The target is a DUF35 domain-containing protein from Actinomycetes, and the sequence shown may be only one domain of it. The binder is a small designed protein of 89 residues.

Target sequence: MTSTSAEPDLYSIDDVGVPTLFGARDTAGNISFPYQTYGSVFNGDHGAFLTRTPLCGVGTVTAATTVFHRSNDGTPTPVRVASIALEEGPLIRAVLADGSAARPGDTVTATTVEIRRDGNTVRELRFALADSKEDA

Starting binder sequence: GRVVILIVKVRKDGSVEILDENGKPVKLESALFEHVAEFARKHKELLEREPFISPEILKVQFKIDGVLYILRLLENGEDAIFRLEVGEN

The predicted pose of the binder on its target:
């Protein structure tokens, strides 16, 4: 059994479980997320003029809220969702890791959690506080 | 530029119907129709699988034969509703 990306078109997972997000770069150098070739957010580039660029998954929370309904895939549950300004530029919306106290202004990094989906184990993307220190 | 509202129905077999705001089939040039249809298919598939990992990119721009189009997703429910703006000179 393997832990694979739950969305391999959006991010890959390395040998130690660290995700890399796939962004789109247009010819003016603007970066957006996710990688797709149907159109740039910033200009008229599409197709071969949008290239796939890795994003490291480090960003700053700009807003966070609790959503009590998980549309499309199951029973309603509370989840924390954040708007995150990635350091490469894209503003994305993503799920915060369970128990995360991340708030607007905090630095977060991409991580994954294991989920069972249709009898398989996949890794879903989460964002968590960049440095969770414990004082002994 | 001109602005139209598109109601896009993506069926399970992947076929796409694009209607105007009155529910009538829209007249789009073939290349534009396919571009909108492909955008709708991919985003519907993504949102059904990962609704919370939603890109903040709900607006894209593309040029077809020198004409700039701006496509913005307004709603993504049973049908997807887009705002398509045609940017001209």
């Amino acid at each position: 059994m393997t832990s694979t990306s739950a969305e391999p078109d959006l991010y890959s997972i390395d040998d130690v479980g660290v995700p890399t997000l796939f962004g789109a770069r247009d010819t003016a150098g603007n970066i957006s997320f996710p990688y797709q070739t149907y159109g740039s957010v910033f200009n008229g580039d599409h197709g071969a003029f949008l290239t796939r660029t890795p994003l490291c998954g480090v960003g700053t929370v700009t807003a966070a809220t609790t959503v009590f309904h998980r549309s499309n895939d199951g029973t309603p549950t509370p989840v924390r969702v954040a708007s995150i300004a990635l350091e490469e530029g894209p503003l994305i919306r993503a799920v915060l890791a369970d128990g995360s106290a991340a708030r607007p202004g905090d630095t977060v990094t991409a991580t994954t959690v294991e989920i069972r989906r249709d009898g398989n184990t996949v890794r879903e993307l989460r964002f968590a506080l960049a440095d969770s220190k414990e004082d002994a | 530029g001109r602005v139209v509202i598109l109601i896009v129905k993506v069926r399970k077999d992947g076929s796409v119907e694009i209607l105007d705001e009155n529910g009538k089939p829209v007249k789009l040039e073939s290349a534009l129709f396919e571009h909108v249809a492909e955008f709708a298919r991919k985003h519907k598939e993504l949102l059904e699988r990962e609704p919370f990992i939603s890109p903040e990119i709900l607006k894209v721009q593309f040029k077809i034969d020198g004409v700039l189009y701006i496509l913005r997703l307004l709603e993504n429910g049973e049908d997807a509703i887009f705002r398509l703006e045609v940017g001209e000179n």

Where does the binder sit? Its first helix lies against the target's Tyr38, with His35, Glu38 and Lys42 all touching that ring. Its third strand, from Val60 to Lys63, runs along the target loop from Gly39 to His46, joined to it by backbone hydrogen bonds. Between them, the binder's loop from Glu50 to Ile57 crosses target strands that offer greasy residues such as Val81, Leu91 and Val95, with charged Glu7, Arg93 and Glu124 nearby.

Everything here is computed: the structures are predicted, and a model's score of the interface, not a laboratory test, decides each outcome. Each trial is compared with the running best, which at first is the starting design.

Trial 1 swaps glutamate 50 to aspartate and isoleucine 57 to methionine, both in the binder's loop. Is this variant predicted to bind the target worse?

Result: No, about equally, by prediction; the running best stays. Glu50 sat near the target's Glu124, a like charge, and Asp50 makes no steady contact. Met57 gains packing on Pro34 and Gln36, where Ile57 only brushed Val41. The binder also shifts, losing Arg49's packing on Glu7, so gains and losses may simply cancel.

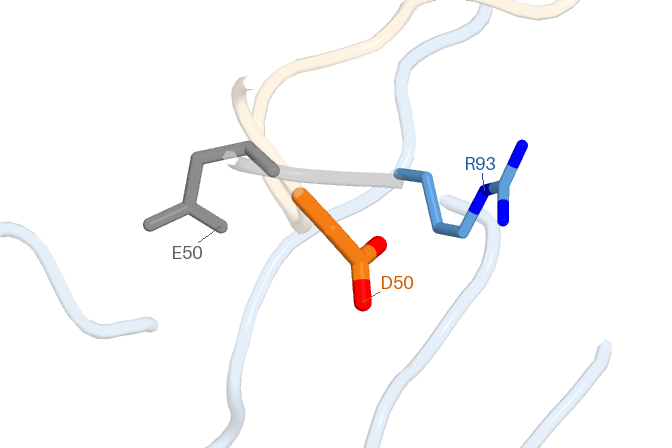
Close-up of glutamate 50 to aspartate, with the old side chain gray, the new one orange and the target's Arg93 blue, the old binder laid onto the new pose. These views use one predicted model apiece and draw its polar contacts as dashes; the description keeps to bonds found in a majority of the models.

Trial 2 swaps glutamine 61 to leucine, in the third strand. Classify the predicted effect on binding as increased, decreased or unchanged.

Result: Decreased, by a large predicted margin; the running best stays. The Gln61 side chain hydrogen-bonds to the backbone of the target's Val41 and Phe42 and packs on Asn43. With Leu61 the model finds no reliable placement for the binder. Leucine's side chain cannot hydrogen-bond, which probably leaves this polar stretch unsatisfied.

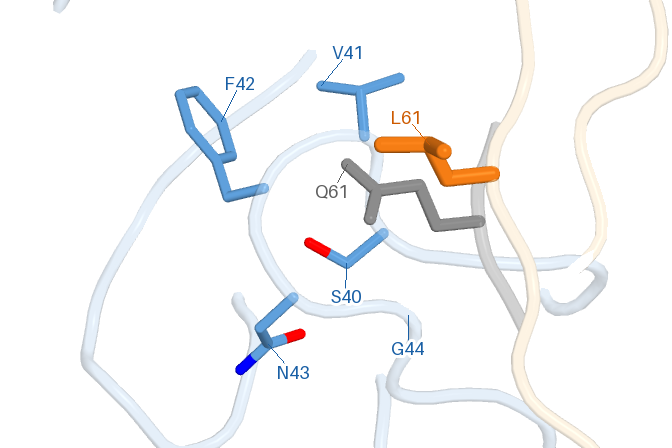
Close-up of glutamine 61 to leucine, with the target's Ser40, Val41, Phe42, Asn43 and Gly44.

Trial 3 swaps isoleucine 57 to glutamate, phenylalanine 62 to leucine and leucine 68 to alanine. Is the variant worth pursuing for binding?

Result: No, it is predicted to bind far worse, and the running best stays. Phe62 packed on the target's His46, while Ile57 and Leu68 only grazed Val41 and Gly44. The predicted complex is no longer dependable. All three swaps remove greasy bulk, a likely cause, but the trial cannot say which matters most.

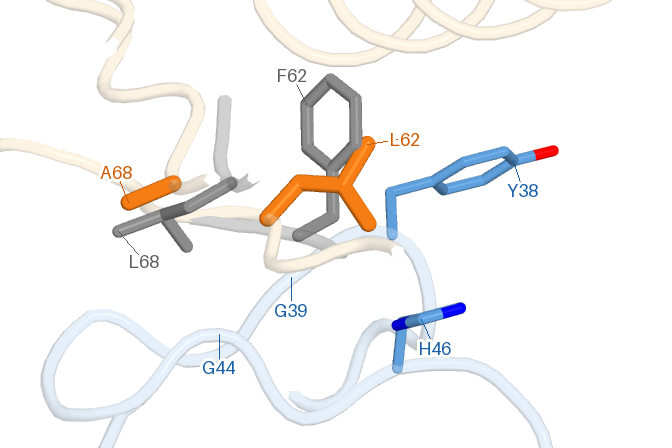
Close-up of phenylalanine 62 to leucine and leucine 68 to alanine, with the target's Tyr38, Gly39, Gly44 and His46.

Trial 4 swaps phenylalanine 39 to valine, in the helix, and glutamate 56 to glutamine, in the loop. Claim: this variant is a better predicted binder than the running best. Agree or disagree?

Result: Disagree; it is predicted to bind worse, and the running best stays. Val39 gains packing on the target's Tyr38, which Phe39 did not steadily touch. Glu56, however, hydrogen-bonded to Ser83 and packed on Leu91, and Gln56 merely grazes Arg93. Those lost contacts may explain the drop, though the swaps came together.

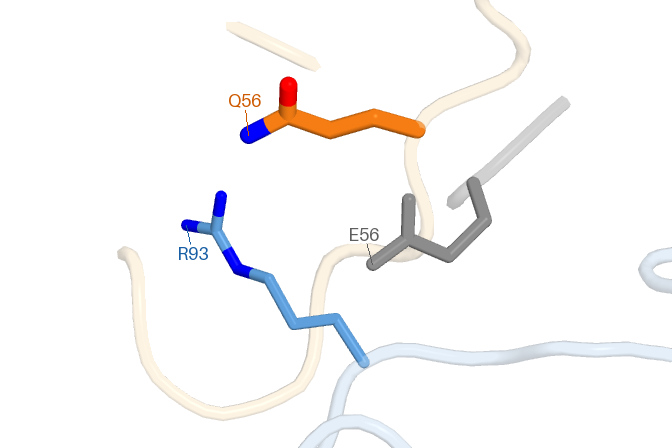
Close-up of glutamate 56 to glutamine, with the target's Arg93, the old binder laid onto the new pose.

Trial 5 swaps phenylalanine 52 to leucine, glutamate 56 to lysine and lysine 59 to glutamate. Is this variant predicted to bind the target worse?

Result: Yes, far worse by prediction; the running best stays. Phe52 packed on the target's Val81 and Val95, Glu56 held Ser83 and Leu91, and Lys59 grazed Val41. None of these contacts can be trusted in the new model. Reversing two charges while shrinking an aromatic side chain may be too much at once; no single swap can be blamed.

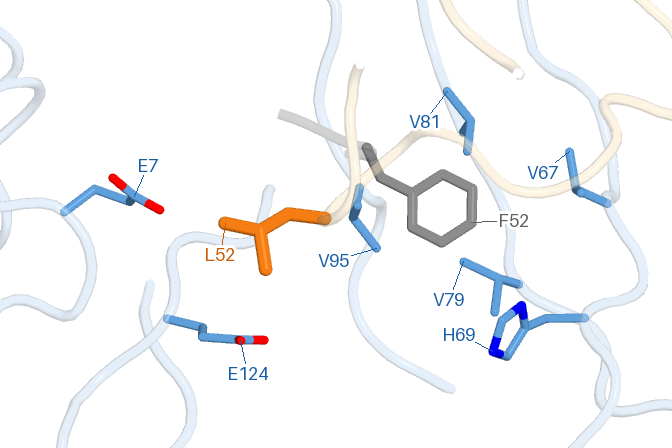
Close-up of phenylalanine 52 to leucine, with the target's Glu7, Val67, His69, Val79, Val81, Val95 and Glu124.

Trial 6 swaps leucine 46 to serine, glutamine 61 to arginine and phenylalanine 62 to tryptophan. Classify the predicted effect on binding as increased, decreased or unchanged.

Result: Decreased, again by a large predicted margin; the running best stays. Leu46 packed on the target's Leu10, Gln61 bonded to the loop's backbone, and Phe62 packed on His46. The model cannot place the variant with confidence. Arginine and tryptophan are both bulkier than what they replace, so crowding along the strand is possible, but the effects are not separated.

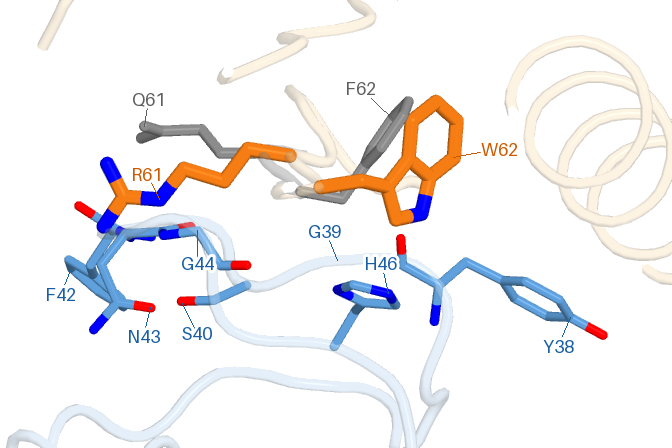
Close-up of glutamine 61 to arginine and phenylalanine 62 to tryptophan, with the target's Tyr38, Gly39, Ser40, Phe42, Asn43, Gly44 and His46, the variant laid onto the earlier design's pose.

Trial 7 swaps glutamate 38 to lysine, valine 60 to alanine and lysine 63 to tyrosine. Is the variant worth pursuing for binding?

Result: No, it is predicted to bind far worse, and the running best stays. Glu38 packed on the target's Tyr38 and Val60 on Gly39, while Lys63 used its backbone to bond with Gly44 and His46. The model gives no trustworthy arrangement for the variant. Alanine offers less surface than valine, a possible contribution, but the three swaps cannot be untangled.

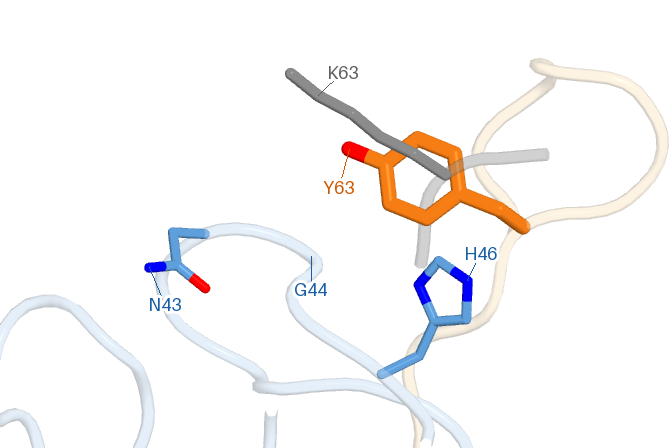
Close-up of lysine 63 to tyrosine, with the target's Asn43, Gly44 and His46.

Trial 8 swaps serine 54 to arginine, in the loop. Claim: this variant is a better predicted binder than the running best. Agree or disagree?

Result: Disagree; the prediction is about equal, and the running best stays. Residue 54 keeps its backbone-to-backbone hydrogen bond with the target's Arg93, and the new side chain packs on Arg93 despite the like charge. Lys42 gains a salt bridge with Asp9, while Glu56 loses its bond to Ser83. The kept backbone bond probably helps the loop tolerate the swap.

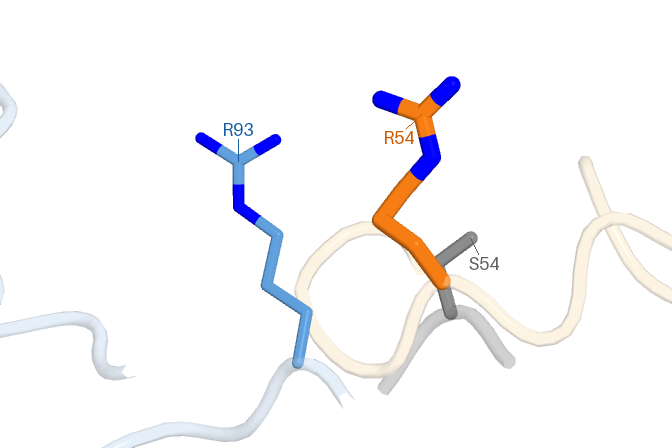
Close-up of serine 54 to arginine, with the target's Arg93.

Trial 9 swaps phenylalanine 39 to arginine and phenylalanine 62 to serine. Is this variant predicted to bind the target worse?

Result: Yes, far worse by prediction; the running best stays. Phe62 packed on the target's His46, while Phe39 had no steady contact. No dependable pose remains. Serine is too small and polar to replace an aromatic ring's packing, a likely factor, though Arg39 could also contribute.

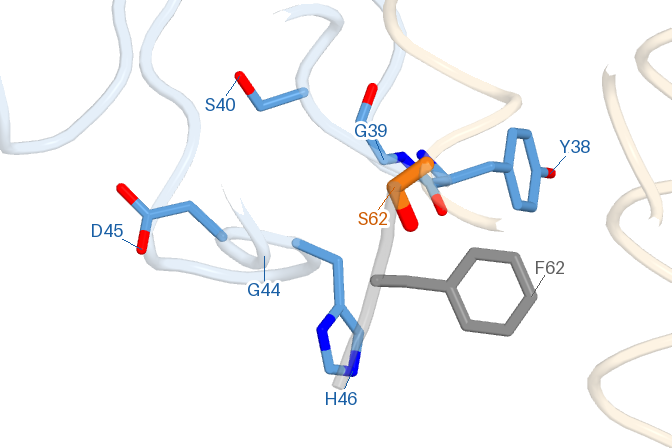
Close-up of phenylalanine 62 to serine, with the target's Tyr38, Gly39, Ser40, Gly44, Asp45 and His46, the variant laid onto the earlier design's pose.

Trial 10 swaps proline 51 to arginine, glutamate 56 to glutamine and lysine 59 to glycine. Classify the predicted effect on binding as increased, decreased or unchanged.

Result: Increased, by prediction; this variant becomes the running best. Pro51 had no steady contact, whereas Arg51's backbone hydrogen-bonds to the target's Arg70. Gln56 gives up Glu56's bond to Ser83 but packs on Leu91, Ile92 and Arg93. Gly59 still only grazes the target. The added contacts plausibly outweigh the lost one, but the credit stays shared.

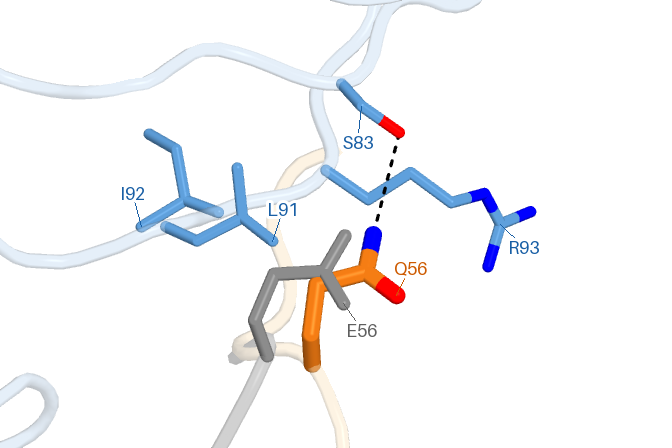
Close-up of glutamate 56 to glutamine, with the target's Ser83, Leu91, Ile92 and Arg93.

Trial 11 swaps serine 54 to glutamine. Is the variant worth pursuing for binding?

Result: Not for binding; the prediction is about unchanged, and the running best stays. Ser54 and Gln54 both make the backbone-to-backbone hydrogen bond with the target's Arg93. The longer side chain adds no contact of its own, which fits the flat outcome.

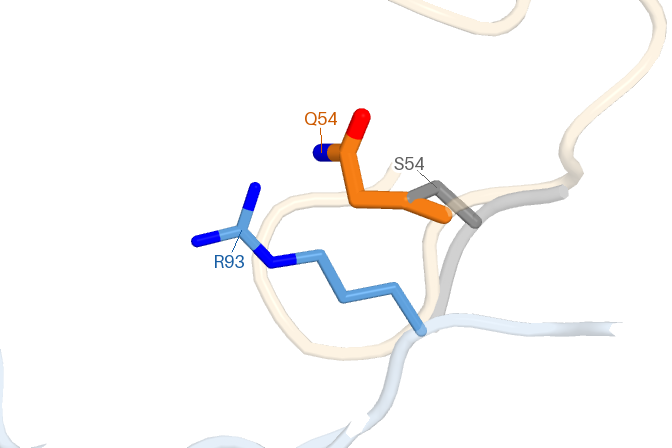
Close-up of serine 54 to glutamine, with the target's Arg93.

Trial 12 swaps phenylalanine 39 to histidine and phenylalanine 52 to isoleucine. Claim: this variant is a better predicted binder than the running best. Agree or disagree?

Result: Disagree; it is predicted to be about equal, and the running best stays. His39 still packs on the target's Tyr38, as Phe39 did. Phe52 touched Tyr11, Val95 and Leu125 among others; Ile52 moves to Phe33, Ile92, Ala94 and Leu125. Both swaps keep a ring or a greasy side chain in place, which may be why little changes.

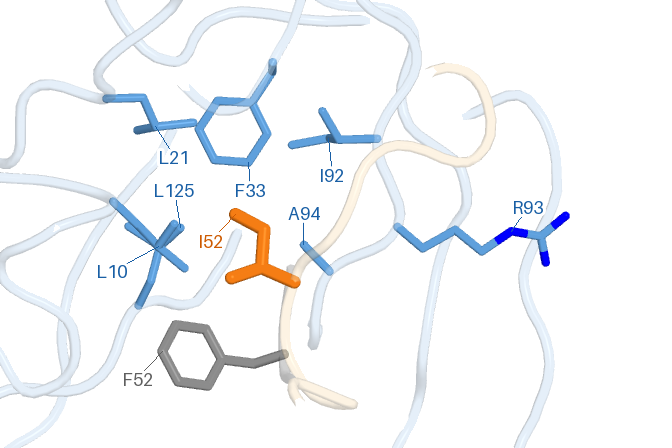
Close-up of phenylalanine 52 to isoleucine, with the target's Leu10, Leu21, Phe33, Ile92, Arg93, Ala94 and Leu125, the old binder laid onto the new pose.

Trial 13 swaps isoleucine 53 to leucine, in the loop. Is this variant predicted to bind the target worse?

Result: No, better by prediction; it becomes the running best. Ile53 packed on the target's Phe33, Ile92 and Ala94. Leu53 keeps Phe33 and reaches Leu10, Tyr11 and Leu125 instead of the other two. The side chains are equally greasy but differently shaped, so leucine's shape probably suits this pocket better.

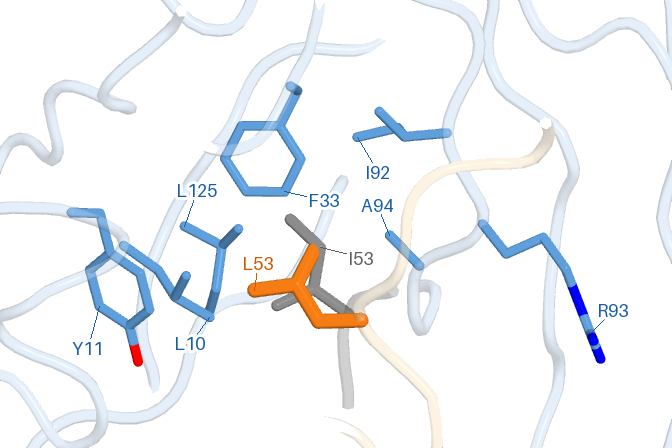
Close-up of isoleucine 53 to leucine, with the target's Leu10, Tyr11, Phe33, Ile92, Arg93, Ala94 and Leu125.

Trial 14 swaps phenylalanine 39 to tyrosine and histidine 43 to methionine, both in the helix. Classify the predicted effect on binding as increased, decreased or unchanged.

Result: Increased, by prediction; this variant becomes the running best. Tyr39 packs on the target's Tyr38 just as Phe39 did, and residue 43 has no steady contact before or after. Phe52 gains packing on Val67 and His69. The direct contacts of the swapped residues do not explain the gain.

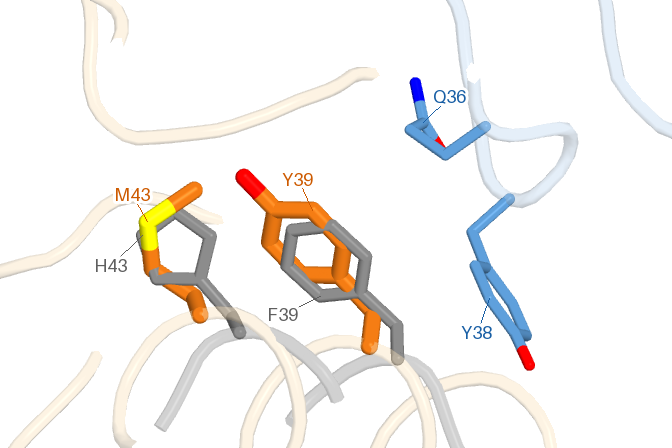
Close-up of phenylalanine 39 to tyrosine and histidine 43 to methionine, with the target's Gln36 and Tyr38.

Trial 15 swaps phenylalanine 62 to leucine and leucine 68 to isoleucine. Is the variant worth pursuing for binding?

Result: No, it is predicted to bind far worse, and the running best stays. Yet Leu62 still packs on the target's His46, as Phe62 did, and only Leu68's faint touch on Gly44 disappears. Gln61 even gains a bond to Phe42's backbone. The contacts do not account for so large a fall.

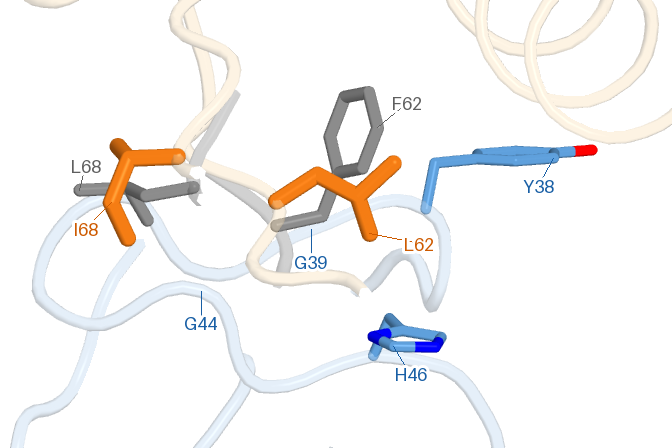
Close-up of phenylalanine 62 to leucine and leucine 68 to isoleucine, with the target's Tyr38, Gly39, Gly44 and His46.

Trial 16 swaps serine 54 to asparagine and glutamine 61 to glycine. Claim: this variant is a better predicted binder than the running best. Agree or disagree?

Result: Disagree; it is predicted to bind far worse, and the running best stays. Asn54 trades the backbone bond with the target's Arg93 for contacts with Glu7. Gly61 has no side chain to bond with Val41's backbone or pack on Asn43, a likely part of the loss. The binder shifts, and His35 lets go of Tyr38 and His46.

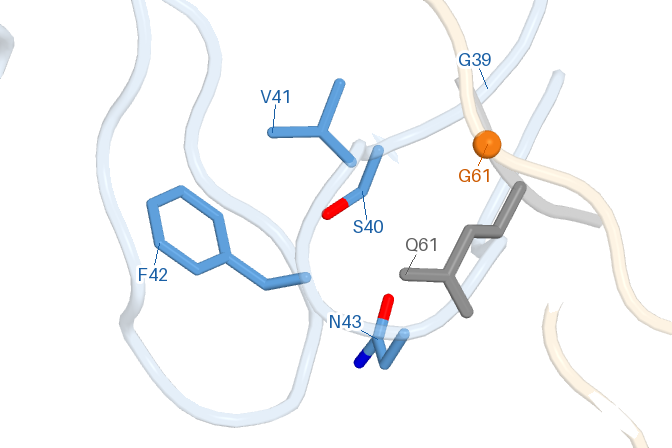
Close-up of glutamine 61 to glycine, with the target's Gly39, Ser40, Val41, Phe42 and Asn43.

Trial 17 swaps glutamate 50 to serine. Is this variant predicted to bind the target worse?

Result: Yes, worse by prediction; the running best stays. Glu50 only grazed the target's His69, and Ser50 only grazes Glu7 and Leu10. Phe52 loses its packing on His69, while Lys42 gains a salt bridge with Asp9. Losing the negative charge may matter, but the contacts explain the drop only weakly.

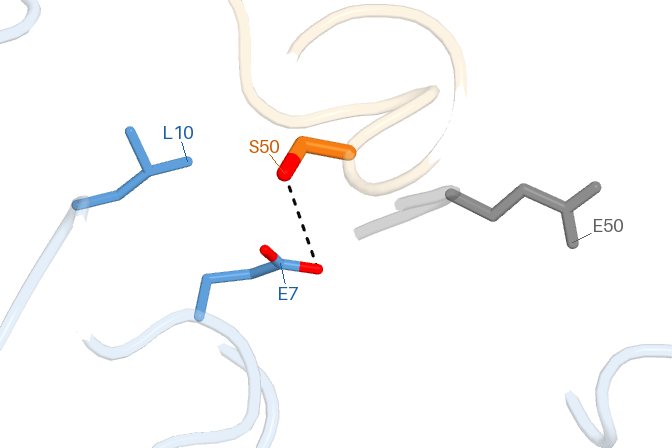
Close-up of glutamate 50 to serine, with the target's Glu7 and Leu10, the old binder laid onto the new pose.

Trial 18 swaps lysine 42 to methionine and leucine 53 to tyrosine. Classify the predicted effect on binding as increased, decreased or unchanged.

Result: Decreased, by prediction; the running best stays. Met42 still packs on the target's Tyr38 and adds Gln36. Leu53 filled a pocket of Leu10, Tyr11, Phe33 and Leu125; Tyr53 leaves it for Arg93, and Phe52 loses Val67, His69 and Val81. Tyrosine is probably too large and polar for that pocket, though the swaps were not tested apart.

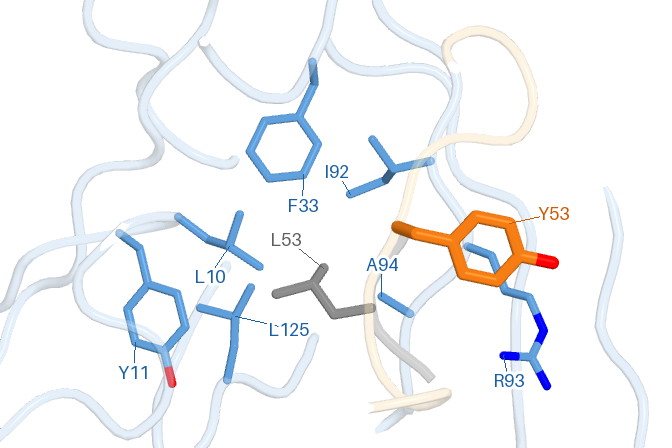
Close-up of leucine 53 to tyrosine, with the target's Leu10, Tyr11, Phe33, Ile92, Arg93, Ala94 and Leu125.

The overall best is therefore the variant from trial 14, predicted to bind far better than the starting design. It carries Tyr39, Met43, Arg51, Leu53, Gln56 and Gly59.

Final binder sequence: GRVVILIVKVRKDGSVEILDENGKPVKLESALFEHVAEYARKMKELLERERFLSPQILGVQFKIDGVLYILRLLENGEDAIFRLEVGEN

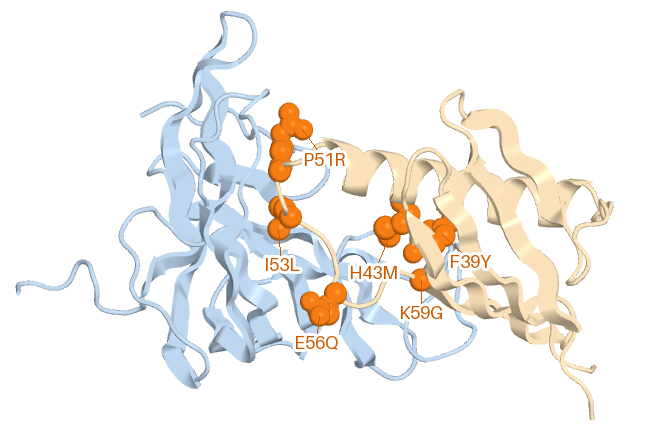
The whole final complex, with the target pale blue, the binder pale orange, and the side chains that differ from the start shown as orange spheres.

What does this target want from a binder? The predictions favor a strand along the loop from Gly39 to His46, with glutamine at 61: leucine alone there is far worse, and arginine and glycine fail in combinations. Phenylalanine at 62 looks worth keeping, since every variant replacing it falls far, though always alongside other swaps.

In the binder's loop, leucine at 53 suits the greasy pocket around the target's Leu10, Tyr11, Phe33 and Leu125, and its gain over isoleucine was isolated. Position 52 calls for a large greasy side chain; phenylalanine serves in the final design, and isoleucine was tolerated in a pair. Arginine at 51 forms modelled salt bridges with the target's Glu7 and Glu124, but its benefit was never separated from its partners'. Glutamine at 56 did well in one combination and poorly in another, so it depends on context. Glutamate at 50 is better kept than cut to serine. Position 54 accepts serine, arginine or glutamine while its backbone bond to Arg93 holds.

On the helix, an aromatic ring at 39 suits the target's Tyr38, with tyrosine in the best design. What to avoid, on these predictions, is losing the polar side chain at 61, putting tyrosine in the pocket at 53, or swapping several contact residues at once.